# A helical minibinder on the sheet of a polyketide cyclase

The surface covered by the binder was a stretch of β-sheet on a bacterial polyketide cyclase, where exposed tryptophans lay among charged and polar side chains. The binder, a 64-residue miniprotein, set three helices against it. All structures and outcomes described here came from computational prediction and scoring of the interface, not from measurement.

Target sequence: MHFNLTIPIRRTPEEVFAFLRDKHAFPRQRGSPVLELEKITPGAVGIGTRFREVVRMLPLVRGEIFSRVTRFEPYRCLQEEFWGAGMSGWLTYTFNPHEGGTLLVQDQIIEVDGLLKLLMPLMRAVLVRRLRGRLIEIHNLLEDGWPVTV

Starting binder: MKKELTVSERNKLTFKTWKKFKKKYPKLYKEYIENPEDDEIAEKYMKKQKEYFDKHLPPPDYIN

Backbone model:
Amino acid sequence: MHFNLTIPIRRTPEEVFAFLRDKHAFPRQRGSPVLELEKITPGAVGIGTRFREVVRMLPLVRGEIFSRVTRFEPYRCLQEEFWGAGMSGWLTYTFNPHEGGTLLVQDQIIEVDGLLKLLMPLMRAVLVRRLRGRLIEIHNLLEDGWPVTV
Amino acid sequence: MKKELTVSERNKLTFKTWKKFKKKYPKLYKEYIENPEDDEIAEKYMKKQKEYFDKHLPPPDYIN
Repeated sequence: MHFNLTIPIRRTPEEVFAFLRDKHAFPRQRGSPVLELEKITPGAVGIGTRFREVVRMLPLVRGEIFSRVTRFEPYRCLQEEFWGAGMSGWLTYTFNPHEGGTLLVQDQIIEVDGLLKLLMPLMRAVLVRRLRGRLIEIHNLLEDGWPVTV
Repeated sequence: MKKELTVSERNKLTFKTWKKFKKKYPKLYKEYIENPEDDEIAEKYMKKQKEYFDKHLPPPDYIN
């Protein structure tokens, strides 16, 4: 499955990048499927940094997803490899200057294994909704003035 | 003149290359995904992945 989603944000690329770089530090919004998010690797975020994430897959089903930063180009690109909960893939954010703010592009490829393949039409619909909701959450936090360290 | 890949096109190519990498080194990949908190395993995996990707994936375009 391949998703390419965009959202304009009225914050600079430097600010949007810093927000996503430090995703482990921002609060979980009500209704977010992300229940826990922890940076496993000590030190500053960069290539090789790993995160652990607990996600609500279904109302009573949780999954554990790990990720690793694979591309780290400040204010331009952030890319991660991820795996867990019967899924794996690659997530790429790009940060494009746009009318004094940022056009955030989220490009994500998700491979689904095992029994989850039998639910592919439902899985795709759920994932599109969740990925779009995540972008809206990022947009709202940043435009509400969430503080970032550039 | 080289055509610039879109983010989508490059991500698809990265994913295709990664699937081939897993097929070539299945034991290394399994060890990596089963031990996400082990730094030595992660370093070994990342080194081999970088070597493979550098040989089989075009470098990213840099536009200043």

Each variant was made from the template, meaning the best design up to that point, and compared with it. Mutations were always in the binder, and the residues named as their contacts belonged to the target.

## Helix 1 and the strands around target Asp107

The first mutation was Asn11 to Tyr. The asparagine had hydrogen-bonded to the side chain and backbone of target Asp107 and rested against Ile109. This variant scored far below the template and could not be placed reliably on the target. A bulky ring probably could not fit where the small amide had reached the backbone.

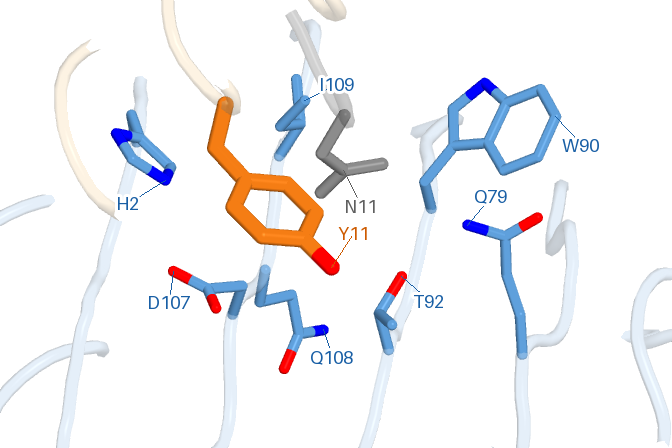
Asn11 to Tyr near target Asp107 and Ile109, with the old side chain gray, the new one orange and target residues blue. In every panel, a dashed line is a polar contact in that particular model; the description keeps to bonds found in a majority of the models.

Val7 to Arg, Ser8 to Lys and Glu37 to Gln came together. Val7 had lain against target Thr92, Thr94 and Asp107, Ser8 had hydrogen-bonded to His2, Asn4 and Asp107, and Glu37 had grazed Ile40 and Arg50. The combination was computed to be strongly unfavorable, with no dependable binding mode. Long, positive side chains may have crowded this patch despite its acidic aspartate.

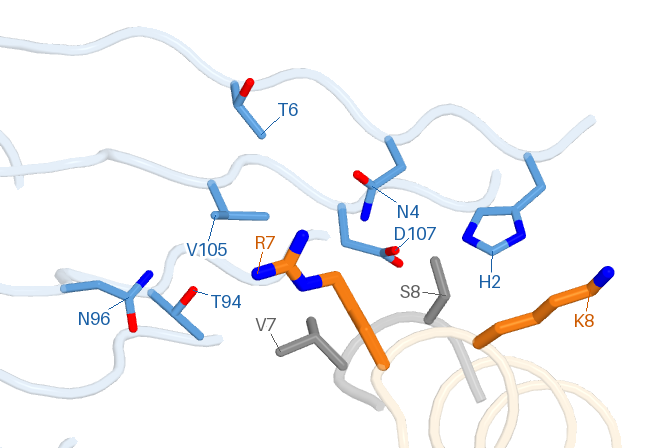
Val7 to Arg and Ser8 to Lys, overlaid on the template's pose near target His2, Asn4, Thr94 and Asp107.

## Around the target's tryptophans and arginines

The next variant combined Ile33 to Glu, Gln49 to Met and Phe53 to Leu. Ile33 had leaned on target Trp83 and Phe53 on Trp90, while Gln49 had hydrogen-bonded to Arg68 and Glu81. It scored far below the template, and no convincing complex emerged. Poorer cover for the tryptophans and loss of the amide's hydrogen bonds were both plausible causes.

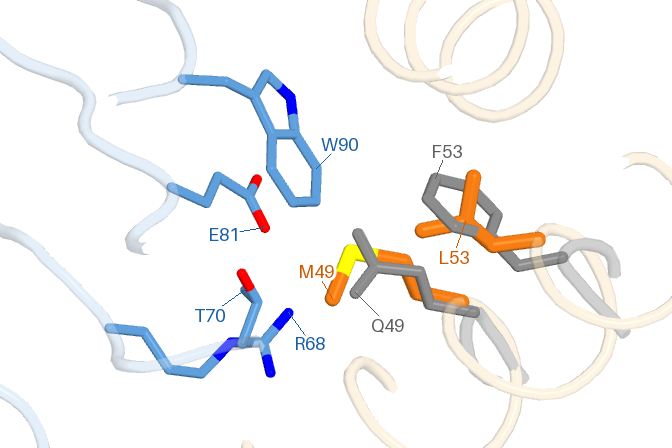
Gln49 to Met and Phe53 to Leu, overlaid on the template's pose near target Arg68, Glu81 and Trp90.

Val7 to Glu, Glu37 to Leu and Ile63 to Ala replaced the valine over target Thr92, Thr94 and Asp107, along with light contacts from Glu37 to Ile40 and Arg50 and from Ile63 to Arg76. The score was essentially unchanged, and the template stayed. Glu7 formed a salt bridge with Arg71, Leu37 met Ile40, and Ala63 grazed Glu73. These gains may simply have offset the valine's lost packing.

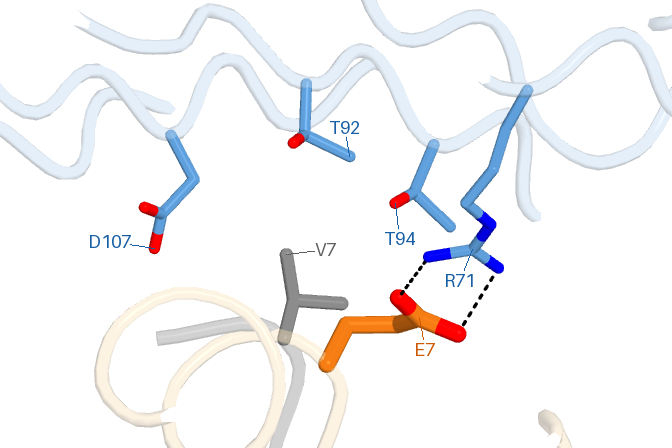
Val7 to Glu among target Arg71, Thr92, Thr94 and Asp107.

Tyr32 to Phe, Ile33 to Thr and Lys48 to Ala followed. Tyr32 had hydrogen-bonded to target Arg68 and, like Ile33, touched Trp83; Lys48 had no lasting partner. This variant scored above the template and replaced it. Phe32 lay against Arg50, Arg68 and Trp83, and Thr33 added a backbone hydrogen bond to Trp83, although binder Gln49 lost its bond to Glu81. Aromatic rings pack well against arginine, which may have helped, but no mutation was tested alone.

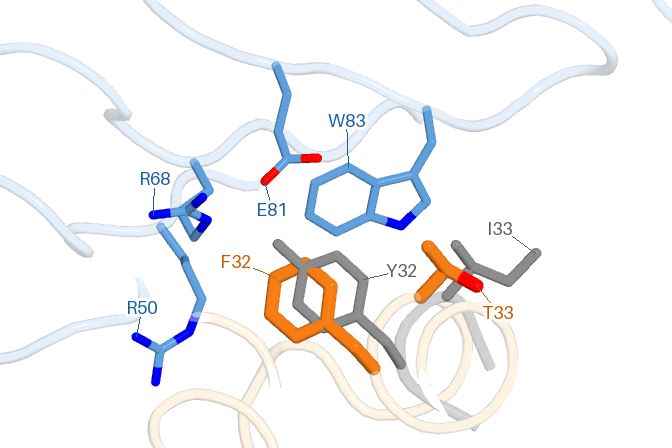
Tyr32 to Phe and Ile33 to Thr beside target Arg50, Arg68 and Trp83.

Thr33 to Phe then changed the residue that both touched and hydrogen-bonded to target Trp83. It was computed to be highly unfavorable, leaving the binder's placement uncertain. Since isoleucine and threonine had both fitted, the site probably suited a compact, β-branched side chain.

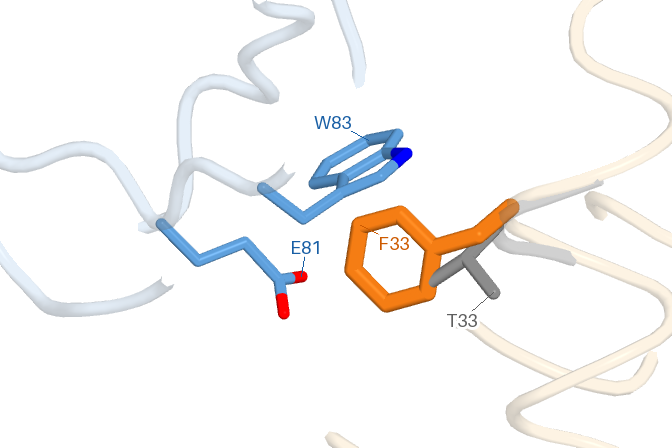
Thr33 to Phe, overlaid on the template's pose near target Glu81 and Trp83.

Asn11 to Leu was combined with Phe32 to Tyr and Thr33 to Lys. Asn11 had bonded to target Thr92 and Asp107, Phe32 had met Arg50, Arg68 and Trp83, and Thr33 had also engaged Trp83. The result scored far below the template, without a reliable pose. Leucine is close to asparagine in size but its side chain cannot hydrogen-bond, which was one possible cause.

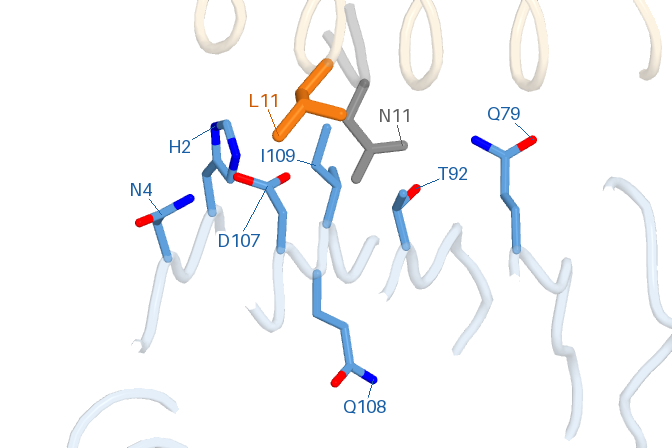
Asn11 to Leu, overlaid on the template's pose near target Thr92 and Asp107.

## Helix 1 across the middle of the sheet

Thr14 to Gln altered a residue that had rested on target Trp90. The mutation was computed to be favorable and was carried forward. Gln14 kept that contact and hydrogen-bonded to Gln79, while binder Gln49 regained its bond to Glu81. The longer side chain apparently reached a polar partner that threonine could not.

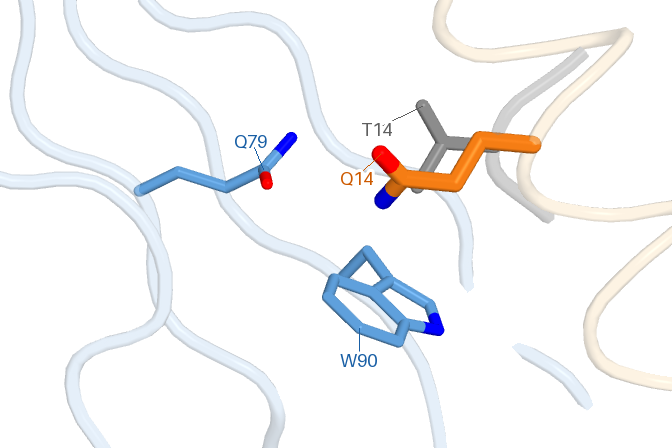
Thr14 to Gln beside target Gln79 and Trp90.

Ser8 to Ala, Asn11 to Ser and Phe15 to Ile ran along one helical face. Ser8 had bonded to target Asp107, Asn11 had bonded to Gln79, Thr92 and Asp107, and Phe15 had covered Ile109 and Glu111. Together they scored far below the template. The binder adopted a different pose, with Ser11 and Ile15 at Asn96 and Ala8 unengaged, suggesting that the original residues had helped hold the helix in register.

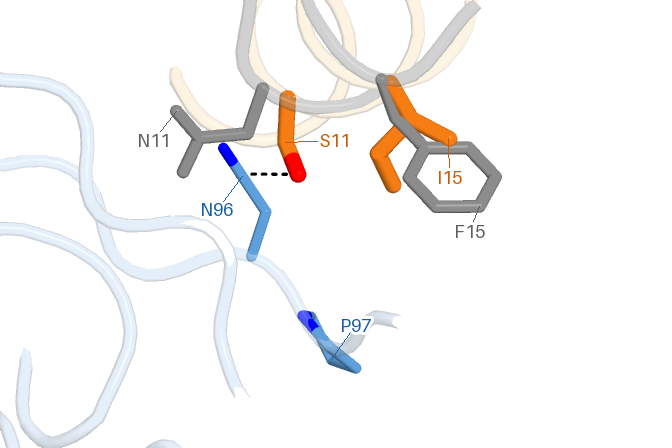
Phe15 to Ile and Asn11 to Ser near target Asn96 and Pro97, with the old binder laid onto the new pose.

## The connecting loop and helix 3

Another variant carried Val7 to Leu, Tyr29 to Lys and Pro36 to Ala. Val7 had touched target Thr94, and Tyr29 had brushed Glu81, Trp83 and Ser88. Pro36 had sat against Ile40 and Phe66, its backbone bonded to Arg50. The set was computed to be unfavorable. Leu7 added contact with Asp107, but Lys29 found no steady partner and Ala36 lost Ile40. Removing proline may also have loosened the loop.

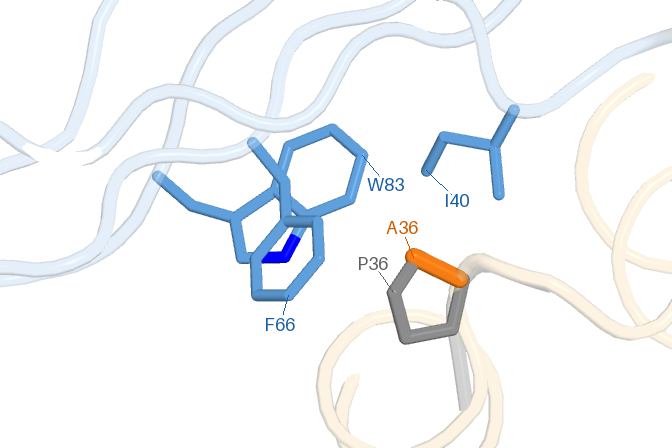
Pro36 to Ala near target Ile40, Phe66 and Trp83.

Tyr45 to Phe removed just the hydroxyl from a residue that had touched and hydrogen-bonded to target Glu81. The variant scored far below the template and had no trustworthy placement. So large an effect from so small a change suggested that the bond between hydroxyl and carboxylate was an anchor.

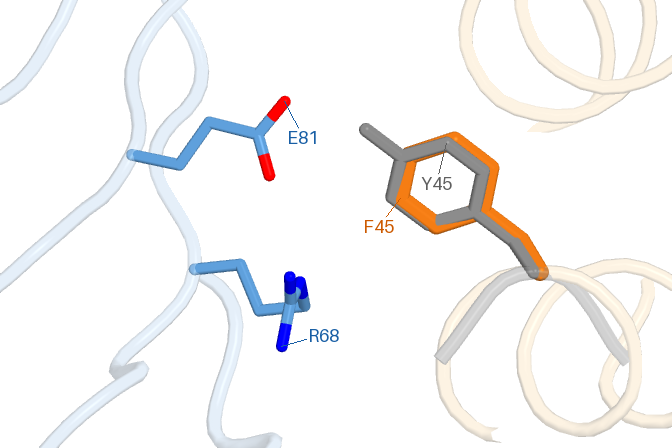
Tyr45 to Phe, overlaid on the template's pose near target Arg68 and Glu81.

## The rim of the interface

Lys12 to Val shortened a side chain that had lain against target His2. It scored about level with the template and was not adopted. Val12 only skimmed His2 and Ile109, so the lysine's contact probably contributed little.

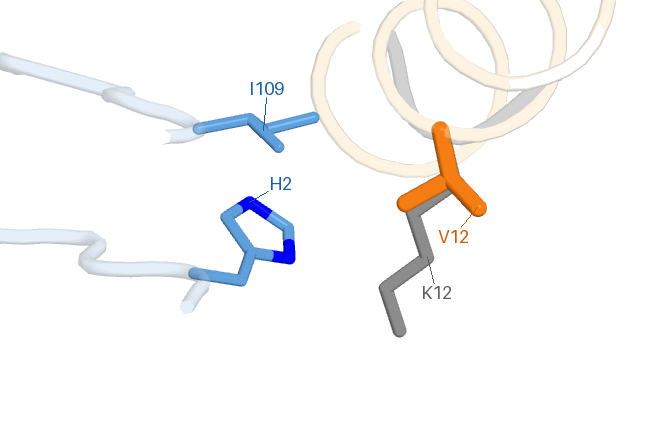
Lys12 to Val beside target His2 and Ile109.

His56 to Asn changed a helix 3 residue with no persistent target contact. The mutation was computed to be neutral, and the template stood. Asn56 was equally unengaged, as might be expected away from the interface.

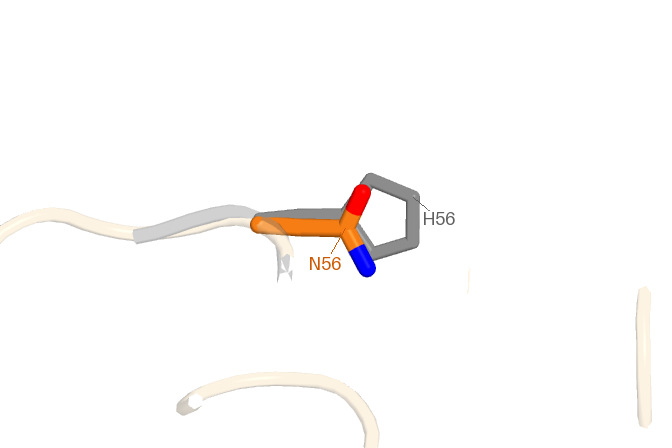
His56 to Asn, with no target residue close enough to be drawn.

## From target Arg71 across Glu81 to Glu111

Arg10 to Gln, Tyr29 to Phe and Phe32 to Tyr were tried together. Arg10 had sat near the like charge of target Arg71, Tyr29 had brushed Glu81, Trp83 and Ser88, and Phe32 had met Arg50, Arg68 and Trp83. This variant scored below the template. Gln10 bonded to Arg71, Tyr32 bonded to Arg68 and Glu81, and Phe29 had no steady contact. However, binder Tyr45 lost Glu81 and binder Lys22 lost its salt bridge to Glu111. Tyr32 may have competed with Tyr45 in this combination.

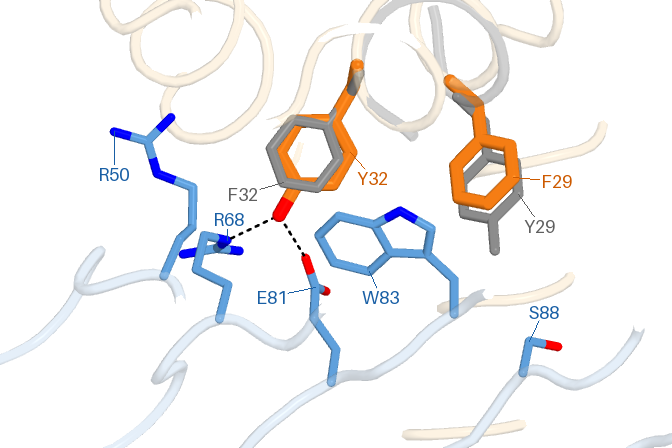
Phe32 to Tyr and Tyr29 to Phe near target Arg68, Glu81 and Trp83.

Next came Asn11 to His, Phe15 to Ile and Trp18 to Tyr. Asn11 had bonded to target Gln79, Thr92 and Asp107, and Phe15 had covered Ile109 and Glu111. Trp18 had bonded to Glu81 while spanning Ser88, Gly89 and Trp90. The trio was computed to be very unfavorable, and the prediction settled on no clear pose. Reshaping successive helical turns probably disturbed both hydrogen bonding and packing.

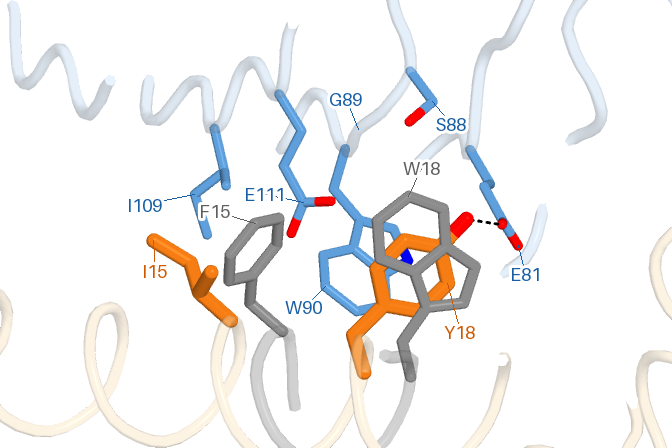
Trp18 to Tyr and Phe15 to Ile near target Glu81, Trp90, Ile109 and Glu111.

Glu4 to Leu and Arg10 to Tyr were then combined with Lys12 to Val. Glu4 had lacked a steady partner, Arg10 had been near target Arg71, and Lys12 had touched His2. The variant scored above the template, and all three mutations were kept. Neither Leu4 nor Tyr10 made lasting contact, Val12 skimmed His2 and Ile109, and binder Pro60 lost contact with Arg71. New contacts did not explain the gain. Relief of charge repulsion was possible, though the variant containing Gln10 had also removed that charge and scored lower.

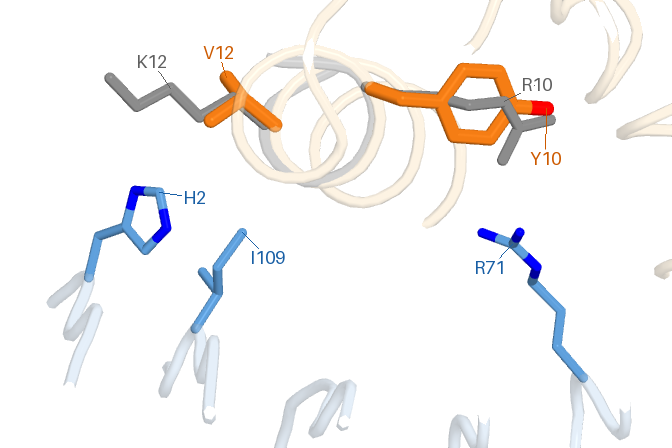
Lys12 to Val and Arg10 to Tyr near target His2, Arg71 and Ile109.

Asn11 to Ser, Trp18 to Phe and Phe32 to Tyr involved separate patches. Asn11 had bonded to target Gln79, Thr92 and Asp107, Trp18 had engaged Glu81 and Ser88 through Trp90, and Phe32 had met Arg50, Arg68 and Trp83. The combination was computed to be unfavorable. Ser11 touched Ile109 but bonded only to Asp107, Phe18 touched Glu81 and Trp90 without a hydrogen bond, and Tyr32 bonded to Arg68 but left Arg50. The thinner polar network on helix 1 was a likely cost.

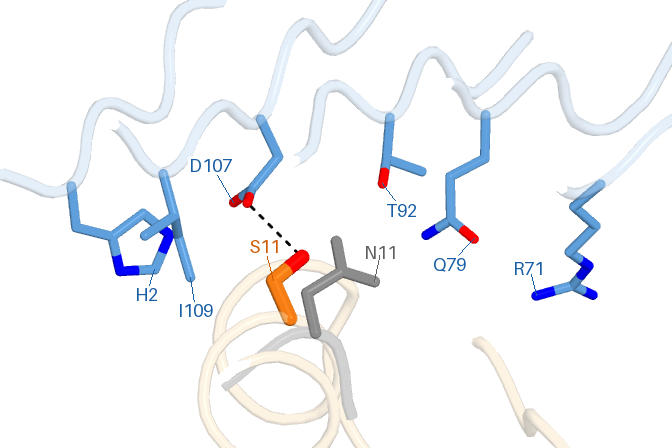
Asn11 to Ser among target Gln79, Thr92, Asp107 and Ile109.

Trp18 to Tyr was joined by Lys22 to Asn and Asp38 to Tyr. Trp18 had spanned target Glu81 and Ser88 through Trp90, Lys22 had formed a salt bridge with Glu111, and Asp38 had grazed Arg50. The score fell below the template's. Tyr18 retained Glu81 and Trp90 but lost Ser88 and Gly89, Asn22 had no steady partner, and Tyr38 still only grazed Arg50. Binder Gln49 also lost Glu81 and Trp90. The smaller ring and missing charge pair may both have mattered.

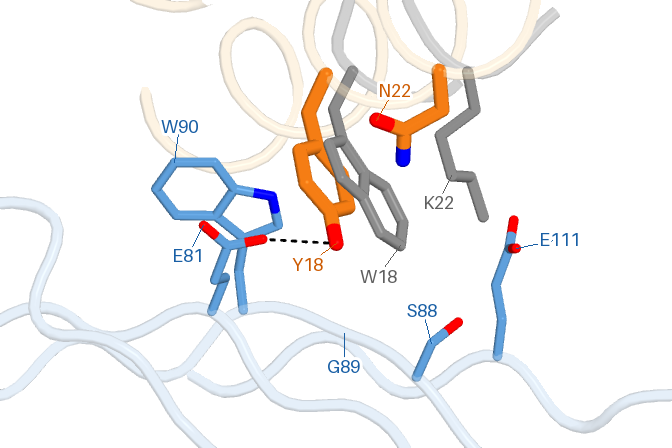
Trp18 to Tyr and Lys22 to Asn near target Glu81, Ser88, Trp90 and Glu111.

Phe15 to Tyr, Glu37 to Gln and Tyr45 to Ile made up another variant. Phe15 had covered target Ile109 and Glu111, Glu37 had grazed Ile40 and Arg50, and Tyr45 had bonded to Glu81. It scored far below the template. Tyr15 gained a hydrogen bond to Glu111 and contact with Gly89 and Trp90, while Gln37 changed little. Ile45 lost touch with the target, binder Asn11 lost Gln79, and binder Trp18 lost Ser88 and Gly89. Given the earlier result with Phe45, losing Tyr45 was the likeliest cause.

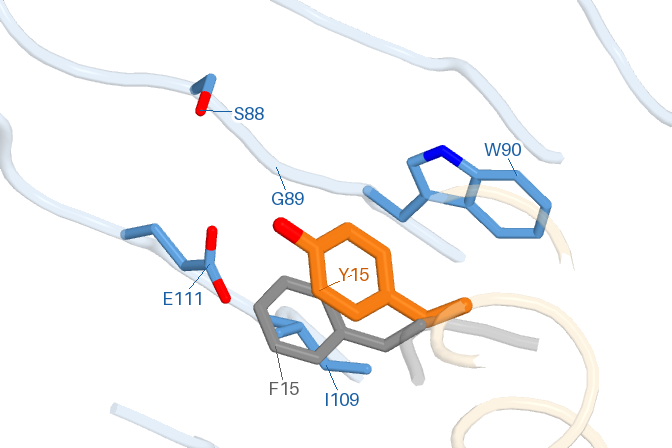
Phe15 to Tyr beside target Gly89, Trp90, Ile109 and Glu111.

## The whole interface

The best design carried Glu4 to Leu, Arg10 to Tyr, Lys12 to Val, Thr14 to Gln, Tyr32 to Phe, Ile33 to Thr and Lys48 to Ala. It scored far above the starting binder, and its interface was predicted with confidence.

Final binder: MKKLLTVSEYNVLQFKTWKKFKKKYPKLYKEFTENPEDDEIAEKYMKAQKEYFDKHLPPPDYIN

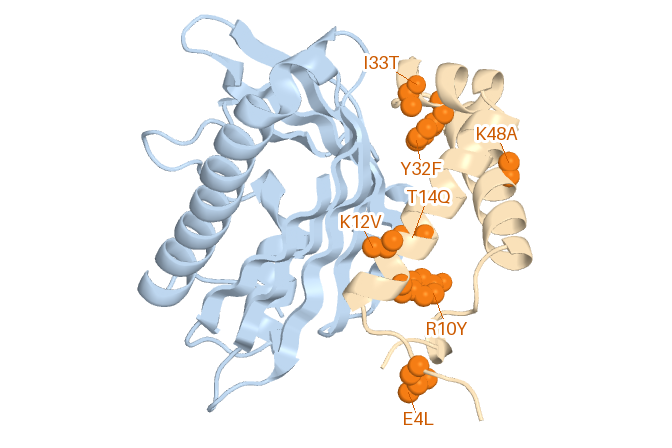
The final complex, with the target pale blue, the binder pale orange and side chains that differ from the start as orange spheres.

The predictions favored polar groups of the right reach across the middle of the sheet: binder Asn11 against target Gln79, Thr92 and Asp107, binder Gln14 against Gln79, and the hydroxyl of binder Tyr45 against Glu81. They also favored a compact residue at binder position 33, beside target Trp83. Single mutations supported each of these preferences.

Evidence from combined mutations was less direct. It favored a small, polar Ser8 on the binder and aromatic cover for the sheet, with Phe15 on target Ile109, Trp18 and Phe53 on target Trp90, and Phe32 among target Arg50, Arg68 and Trp83. It also supported keeping the binder's loop residue Pro36, the amide of its Gln49 and the charge of its Lys22 opposite target Glu111. Binder positions 12 and 56 tolerated the changes tried. The predictions argued against bulky rings at binder positions 11 and 33, smaller rings at 18, and adding contacts elsewhere at the expense of the bond from binder Tyr45 to target Glu81.